# Design review: a minibinder against an Acinetobacter DUF4477 protein

The starting design was a 92-residue minibinder that laid its first strand along a strand of the target, a DUF4477 domain-containing protein from Acinetobacter, and rested its first helix against a target helix.

Target sequence: MTFSKKDVTRAGEALINDSLLDDHQLLERTMQILTYWRDSHIQPLNEAHNLLNRFIYRIDKKAFTAKRLKRFESIKKKLKRFDGMQLKNMQDIGGEVVPLV

Starting design: QSEADLRALALAYRSMSPDERAEFYARNLPAFNADDDEVEITRAGHSFRLEPGMRLGVRPVDPNDPNRLIIEIIDADGRVIERQIIDLSKLQ

Structure prediction before any mutation:
């Protein structure tokens, strides 16, 4: 099931609305859209991670790489903390890091 | 992040001196902690996930030697469960 960017924006707004838990259908839809949006970052993140590992391994076999995916509660906290932030524009849901350790 | 961007990063990393790699690390491996993110670490084909409460700690062996770093995986109780020393001057 896929959702539009407008759906994602509305889900982000619903997620931080204090009355969300009183509306079971809205809560269910909101969690579906949030799960969809977060999960849409998993496959691109895994592809980037694998490619980075292949390149770094040829240069330095002991270098670490890290990938990260922001937890649901952290997404909610960030949306609450930053007035006007929209879920579809949150750029740090997933990321790659090369720890030069 | 596109495939082209990651390829360029890997090539740039290959060309870095040990000091440049240390500076890149300082800019790009900030405080990782598992409470805010699902974090997976990969080294030489081995991967593991940090559990909630765990973190990745990085510090110099000696403040006057920026090329030798201690890498620690720290559990929720503050115990070091994995430690290694990396000598950045030996990286290619």
């Amino acid at each position: 099931m896929t959702f539009s960017k407008k759906d994602v924006t509305r889900a982000g707004e619903a997620l931080i609305n204090d009355s969300l838990l009183d509306d079971h259908q809205l809560l269910e839809r909101t969690m579906q859209i949030l799960t969809y949006w977060r999960d849409s970052h998993i496959q691109p993140l895994n592809e980037a991670h694998n490619l980075l590992n292949r390149f770094i391994y040829r240069i330095d076999k002991k270098a670490f790489t890290a990938k990260r995916l922001k937890r649901f509660e952290s997404i909610k906290k960030k949306l609450k903390r930053f007035d006007g932030m929209q879920l579809k524009n949150m750029q740090d849901i997933g990321g790659e890091v090369v720890p030069l350790v | 992040q596109s495939e082209a961007d990651l390829r360029a990063l890997a090539l740039a990393y290959r060309s870095m001196s040990p000091d440049e790699r240390a500076e890149f690390y300082a800019r790009n491996l900030p405080a990782f902690n598992a409470d805010d993110d699902e974090v997976e670490i990969t080294r030489a084909g081995h991967s593991f996930r940090l559990e909630p409460g765990m973190r990745l700690g990085v510090r110099p062996v000696d403040p006057n030697d920026p090329n030798r770093l201690i890498i620690e995986i720290i559990d929720a109780d503050g115990r070091v469960i994995e430690r290694q020393i990396i000598d950045l001057s030996k990286l290619q």

Binder Glu38, Glu40 and Thr42 paired backbones with target Leu69, Lys67 and Thr65, while binder Ile41, Arg43 and Gln84 gathered around target Phe64. All structures, and all gains, losses and neutral results, were computed rather than measured.

Each variant was made from the parent, the best design at that point. Residues belong to the binder unless marked as the target's.

## L9A + E82L

Leu9 grazed target Val98, and Glu82 had no steady partner. The pair was predicted to improve binding and became the parent. Leu82 settled against target Phe64, while Ala9 only brushed target Val101 and Tyr13 lost contacts. Covering the aromatic ring with a nonpolar side chain probably outweighed those losses.

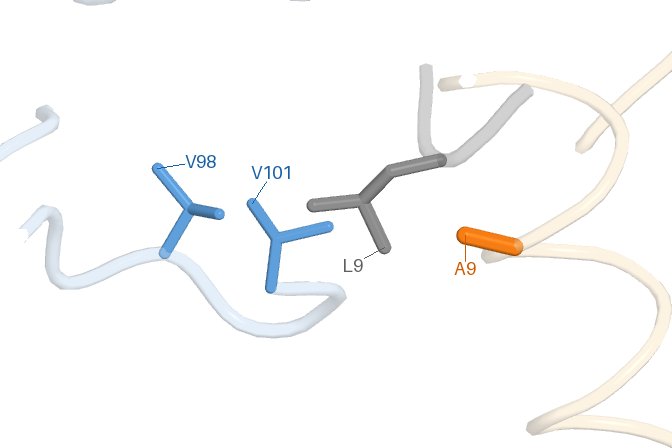
L9A near target Val98 and Val101, with the old side chain gray, the new one orange and target residues blue. Here and below, any dashes link polar atoms that lie close in one sampled model; the text goes by what most predictions agree on, which may be fewer bonds.

## A10D + A34T

Ala10 lightly touched target Leu100, and the Ala34 backbone hydrogen-bonded to target Arg71. The modelled interface deteriorated sharply. No reliable pose emerged. A charge beside the target's leucine may have been costly, though neither swap was tested alone.

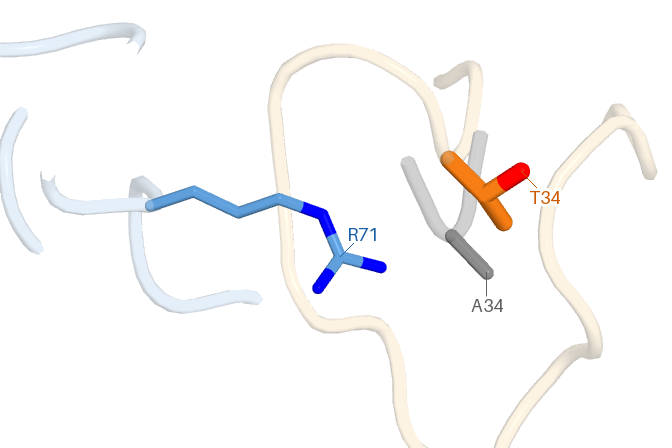
A34T beside target Arg71.

## Q1Y + L6W + Q84D + L91Y

Gln1 skimmed the target helix, where Leu6 lay against target Leu51, Leu52 and Phe55. Gln84 contacted target Ala63 and Phe64, and Leu91 target Ile59. These swaps were predicted to impair binding severely. The binder could not be placed with confidence, perhaps because tryptophan crowded the helix or aspartate brought charge to a nonpolar patch.

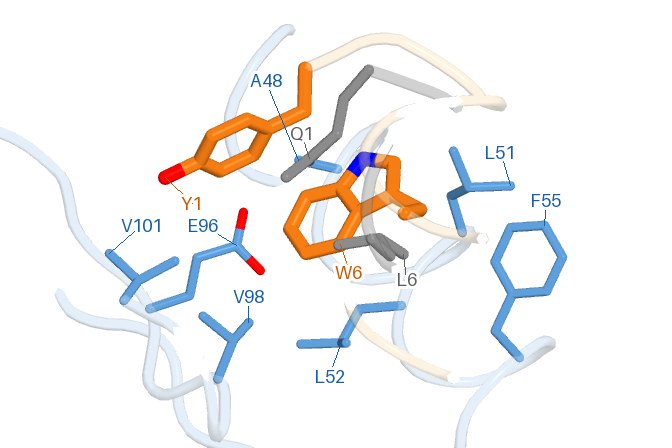
L6W and Q1Y among target residues including Ala48, Leu51, Leu52 and Phe55.

## F24L + I41Q

Phe24 grazed target Leu100, while Ile41 sat against target Phe64 and Ala66. The modelled interface deteriorated greatly, leaving no dependable pose. Burying a polar amide in place of isoleucine is a plausible cause.

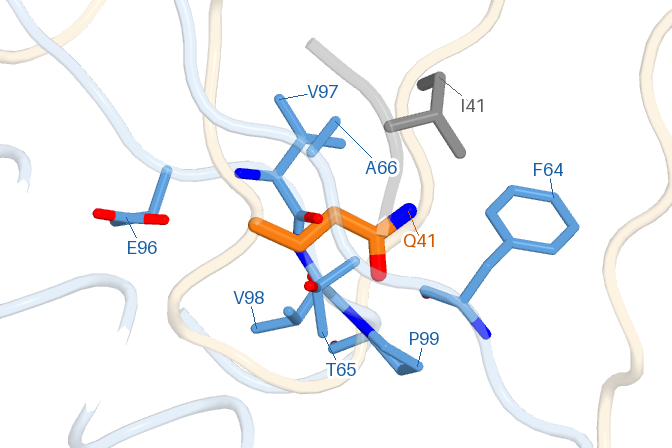
I41Q laid onto the parent's pose, near target Phe64, Ala66 and Val97.

## D37Y + I71H

Asp37 formed a salt bridge with target Arg68, and Ile71 touched target Phe64. This variant was predicted to improve binding greatly, and both swaps were carried forward. Tyr37 lay along target Arg68, Leu69 and Lys70 and hydrogen-bonded to target Arg68, Lys70 and Asp92, while His71 stayed on target Phe64. A ring that covers long basic side chains and offers a hydroxyl probably suited this site better than a simple counter-charge.

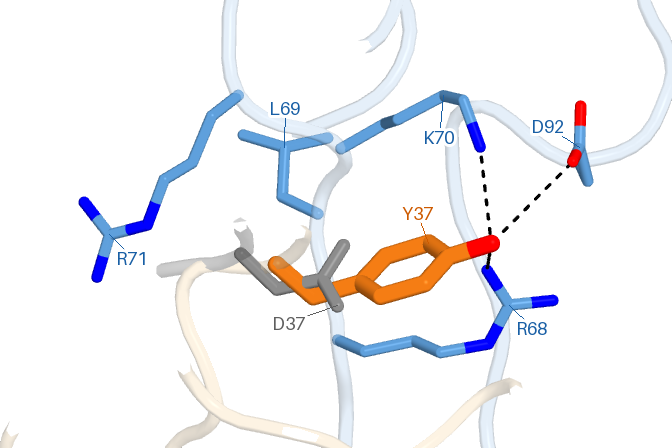
D37Y with target Arg68 through Arg71 and Asp92.

## Y37A + R43V

Tyr37 linked the target strand to target Asp92. Arg43 touched target Phe64 and hydrogen-bonded to the backbone of target Lys62. Shortening both was predicted to impair binding heavily. The pose shifted, and both side chains' hydrogen bonds vanished, presumably because alanine and valine lack the reach and polar groups.

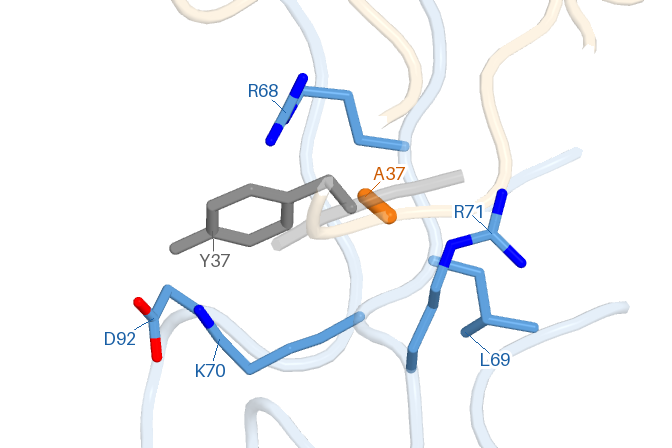
Y37A with target Arg68 through Arg71 and Asp92.

## L6V + A31D + E38W + V58F

Leu6 rested on the target helix, the Ala31 backbone bonded to target Arg68, and Glu38 paired with target Arg38. Val58 had no steady contact. The modelled interface deteriorated. Asp31 gained a salt bridge to target Arg68 and Phe58 reached target Val97 and Pro99, but Trp38 lost the charge pair and Val6 left target Leu51 and Leu52. The losses apparently mattered more.

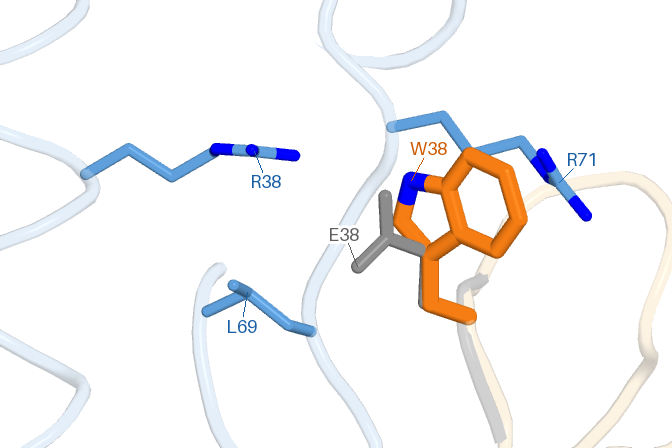
E38W with target Arg38, Leu69 and Arg71.

## Q1M + R43H + I74K + I85T

Gln1 hydrogen-bonded to target Glu96, and Arg43 to target Lys62. Ile85 grazed target Asp60, and Ile74 had no steady partner. Together the swaps were predicted to impair binding strongly. Met1 lost its hydrogen bond, but His43 kept arginine's partners, so the contacts do not explain so large a drop.

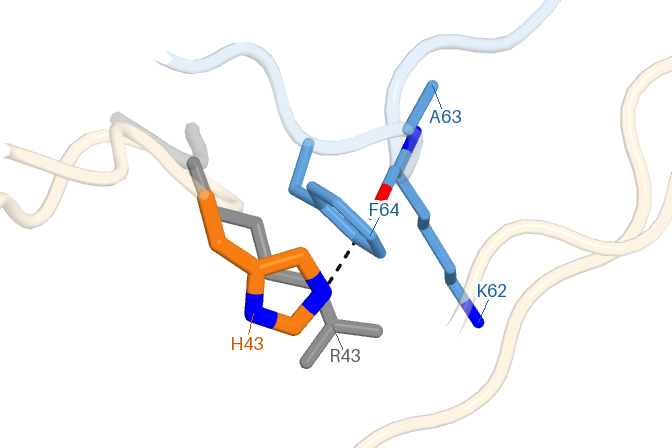
R43H with target Lys62, Ala63 and Phe64.

## A9L + L29I + Y37D + L69D

Ala9 and Leu29 lacked steady contacts, Leu69 brushed target Pro99, and Tyr37 spanned target Arg68, Lys70 and Asp92. The modelled interface deteriorated. Leu9 reached target Leu100 and Val101, and Asp37 recovered its salt bridge but gave up target Lys70 and Asp92. Losing the tyrosine likely contributed.

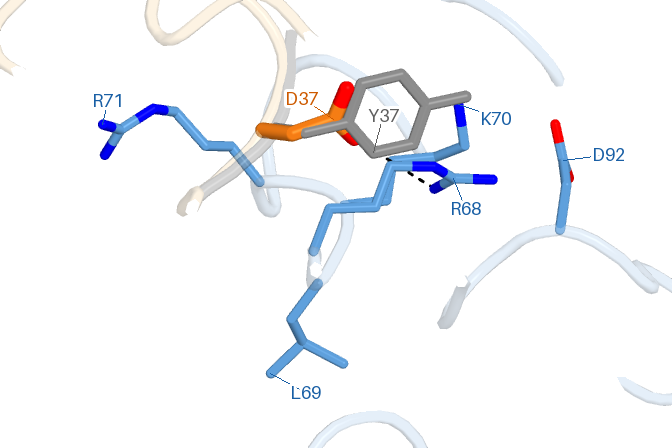
Y37D with target Arg68 through Arg71 and Asp92.

## Y37E + I73F

Tyr37 lay along the target strand, and Ile73 against target Phe64. This pair was predicted to impair binding greatly. Phe73 kept its partner, while Glu37 formed a salt bridge with target Arg68 and touched target Lys70 but missed target Asp92. Even a longer acid seemed a poor substitute for tyrosine.

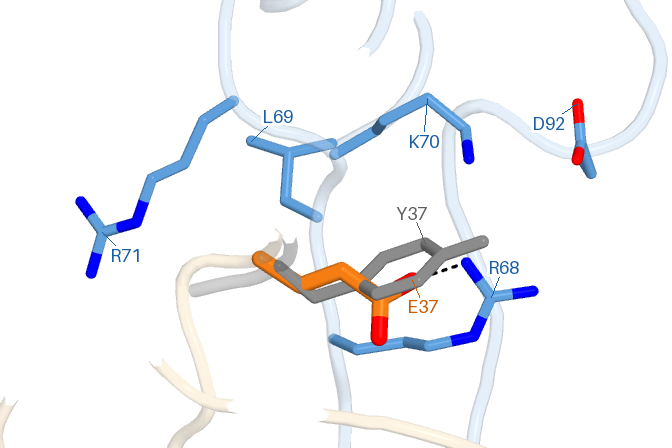
Y37E with target Arg68 through Arg71 and Asp92.

## Q1M + E40D

Gln1 bonded to target Glu96, and Glu40 held target Lys67 through both backbone and charge. Predicted binding was essentially unchanged, and the parent stayed. Asp40 kept the backbone pairing without the salt bridge, and Met1 lost its hydrogen bond. Both lost bonds were probably dispensable, or offset by new contacts with target Val101.

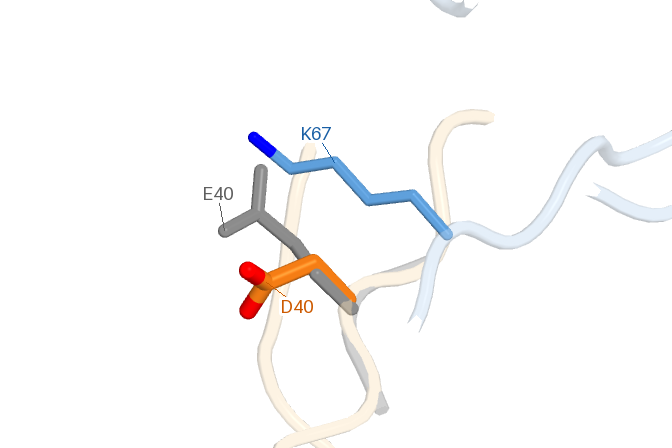
E40D beside target Lys67.

## L6I + N28Y + F32A + D87Y

Leu6 met the target helix, and Phe32 covered target Arg68, Glu96 and Val97. Asn28 and Asp87 made little or no contact. The modelled interface deteriorated markedly. In a shifted pose, Ile6 kept only target Leu51 and Ala32 only target Arg68. The new tyrosines scarcely engaged, so the lost nonpolar surface probably went unreplaced.

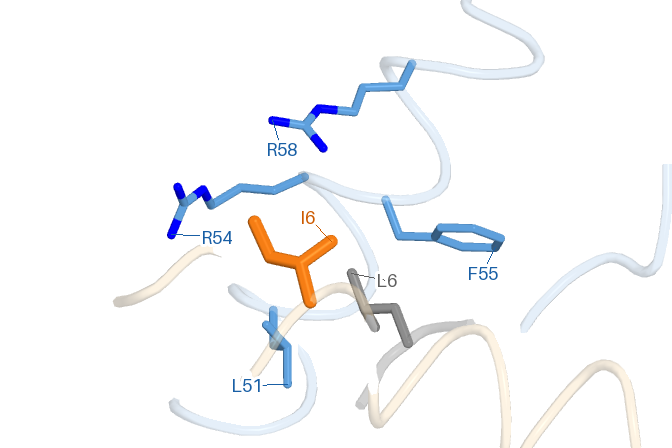
L6I near target Leu51, Arg54, Phe55 and Arg58, with the parent laid onto the new pose.

## S2Y + L6F + A34D + D36Q

Ser2 grazed target Leu51, which Leu6 also contacted. Ala34 and Asp36 bonded to target Arg71, and Asp36 also to target Ser74. The variant was predicted to impair binding severely. The pose shifted: Tyr2 bonded to target His41, Asp34 to target Arg68 and Gln36 to target Lys70, while Phe6 left target Leu51 and Phe55. The new bonds may have come at the expense of the helix's fit.

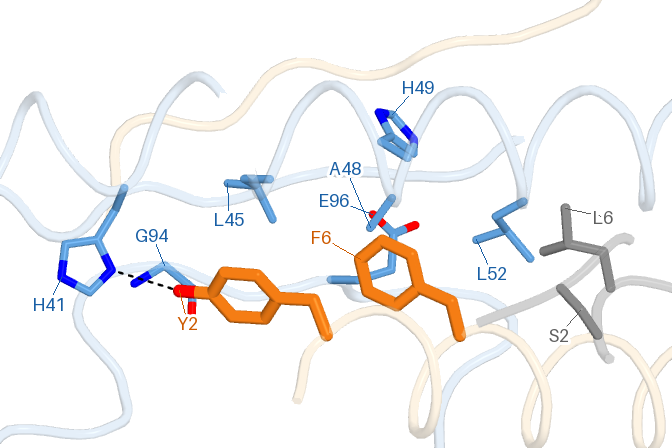
L6F and S2Y near target His41, Ala48, Leu52 and Glu96, with the parent laid onto the new pose.

## L6Y + F24Y + Q84H + L91V

Leu6 and Leu91 lay on the target helix, Phe24 on target Pro99 and Leu100, and Gln84 on target Ala63 and Phe64. The modelled interface improved, making this the parent. Tyr6 kept leucine's partners and hydrogen-bonded to target Glu96 and the backbone of target Ala48. Tyr24 bonded to the backbone of target Val101, and His84 to target Asp60, while Val91 retained its contacts. Adding polar bonds without uncovering the helix probably helped, though no single swap can be credited.

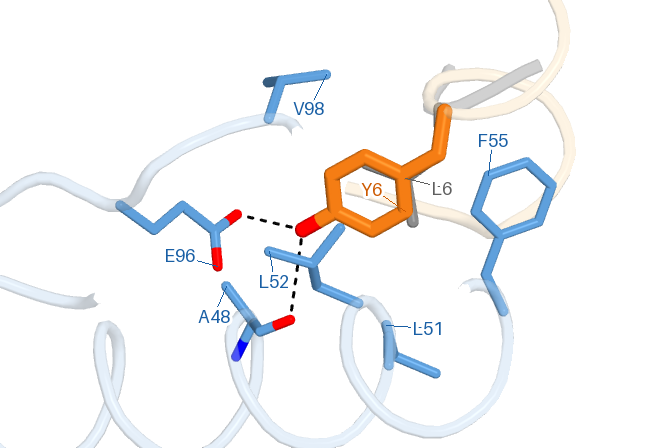
L6Y with target Ala48, Leu51, Leu52, Phe55, Glu96 and Val98.

## I86N + L88W

Ile86 skimmed target Ile56, Asp60 and Ala63, and Leu88 touched target Leu100. The modelled interface held about level, and neither swap was kept. Asn86 bonded to the backbone of target Phe64, and Trp88 met target Phe55, Ile56 and Pro99. Losses at Tyr24, Ala31 and Asp36 may have cancelled these gains.

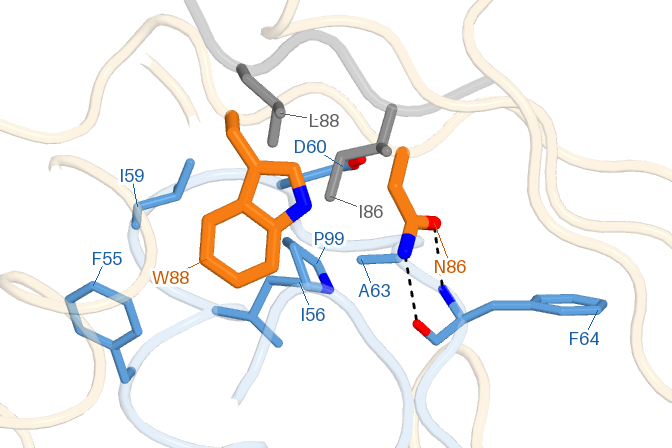
I86N and L88W near target Phe55, Ile56, Ala63, Phe64 and Pro99.

## A44G + I86F

Ala44 and Ile86 both made glancing contacts around target Ala63. Little change in binding was predicted, so the parent remained. Phe86 nestled among target Ile56, Ile59 and Pro99, but Tyr6 lost its hydrogen bonds, suggesting a trade between the two sites.

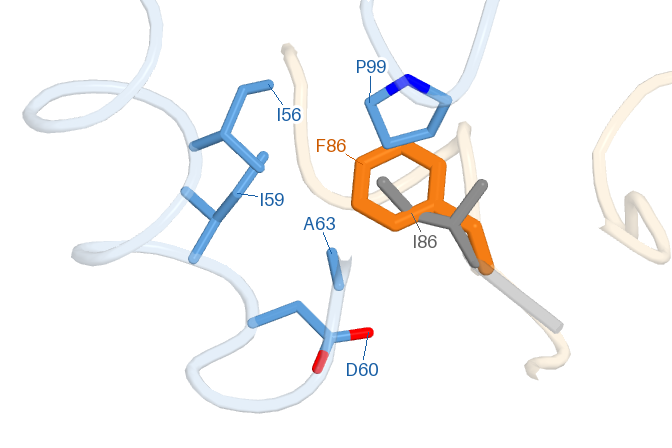
I86F with target Ile56, Ile59, Asp60, Ala63 and Pro99.

## R7W + R43V

Arg7 leaned on target Phe55, and Arg43 bonded to the backbone of target Lys62. Replacing both was predicted to impair binding greatly. Trp7 moved to target Ile59, Val43 kept only target Phe64, and Tyr6 lost contacts. Arginine's length or charge at position 43 may matter, since the histidine variant fared badly even with the hydrogen bond intact.

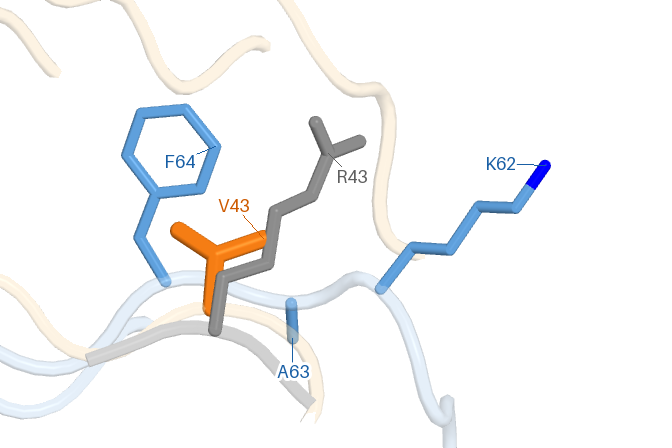
R43V with target Lys62, Ala63 and Phe64.

## A9S + K90E

Ala9 brushed target Val98 and Leu100, and Lys90 rested on target Ile59. The modelled interface deteriorated. Ser9 only grazed target Leu100, Glu90 disengaged, and Tyr6 changed partners. Lysine's longer hydrocarbon stem may have suited the isoleucine better.

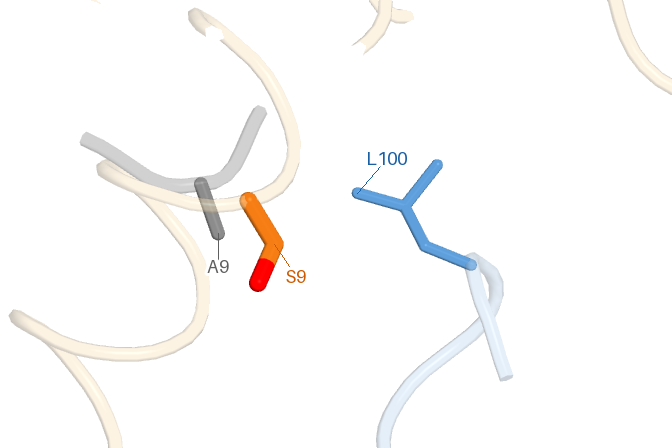
A9S near target Leu100, with the parent laid onto the new pose.

## The resulting design and what the target wants

The best design carried L6Y + L9A + F24Y + D37Y + I71H + E82L + Q84H + L91V. These swaps were predicted to improve binding greatly over the start, with a confidently modelled interface.

Final design: QSEADYRAAALAYRSMSPDERAEYYARNLPAFNADDYEVEITRAGHSFRLEPGMRLGVRPVDPNDPNRLIHEIIDADGRVILRHIIDLSKVQ

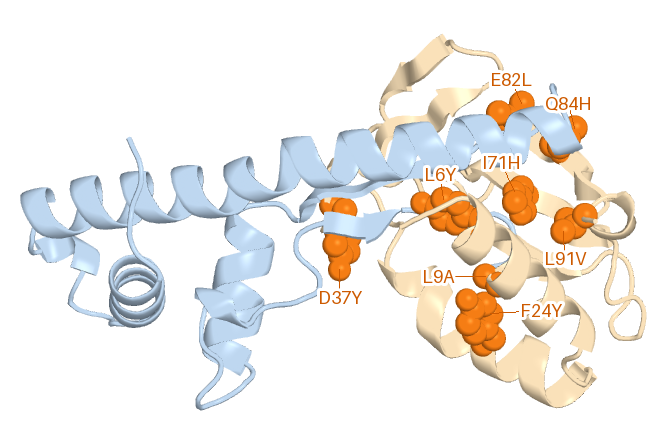
The final complex, with the target pale blue, the binder pale orange and side chains that differ from the start as orange spheres.

The predictions favor a binder strand paired with target Thr65 through Arg71, with tyrosine at position 37 reaching target Lys70 and Asp92. They also support keeping Glu38 opposite target Arg38, Phe32 over target Val97, and Arg43 beside target Lys62. Around target Phe64 they favor a largely nonpolar cluster of Ile41, Ile73 and Leu82, joined by His71 and His84. On the target helix, the preferred design had Tyr6 covering target Leu51, Leu52 and Phe55 while offering a hydroxyl. Positions 1, 40, 44, 86 and 88 tolerated some change.

The predictions argue against acids or alanine at position 37, valine or histidine at 43, and polar swaps at 10 or 41. Variants with valine, isoleucine, phenylalanine or tryptophan at position 6 also lost ground. Because every variant combined swaps, these preferences remain inferences, best supported where a pattern recurred, as at position 37.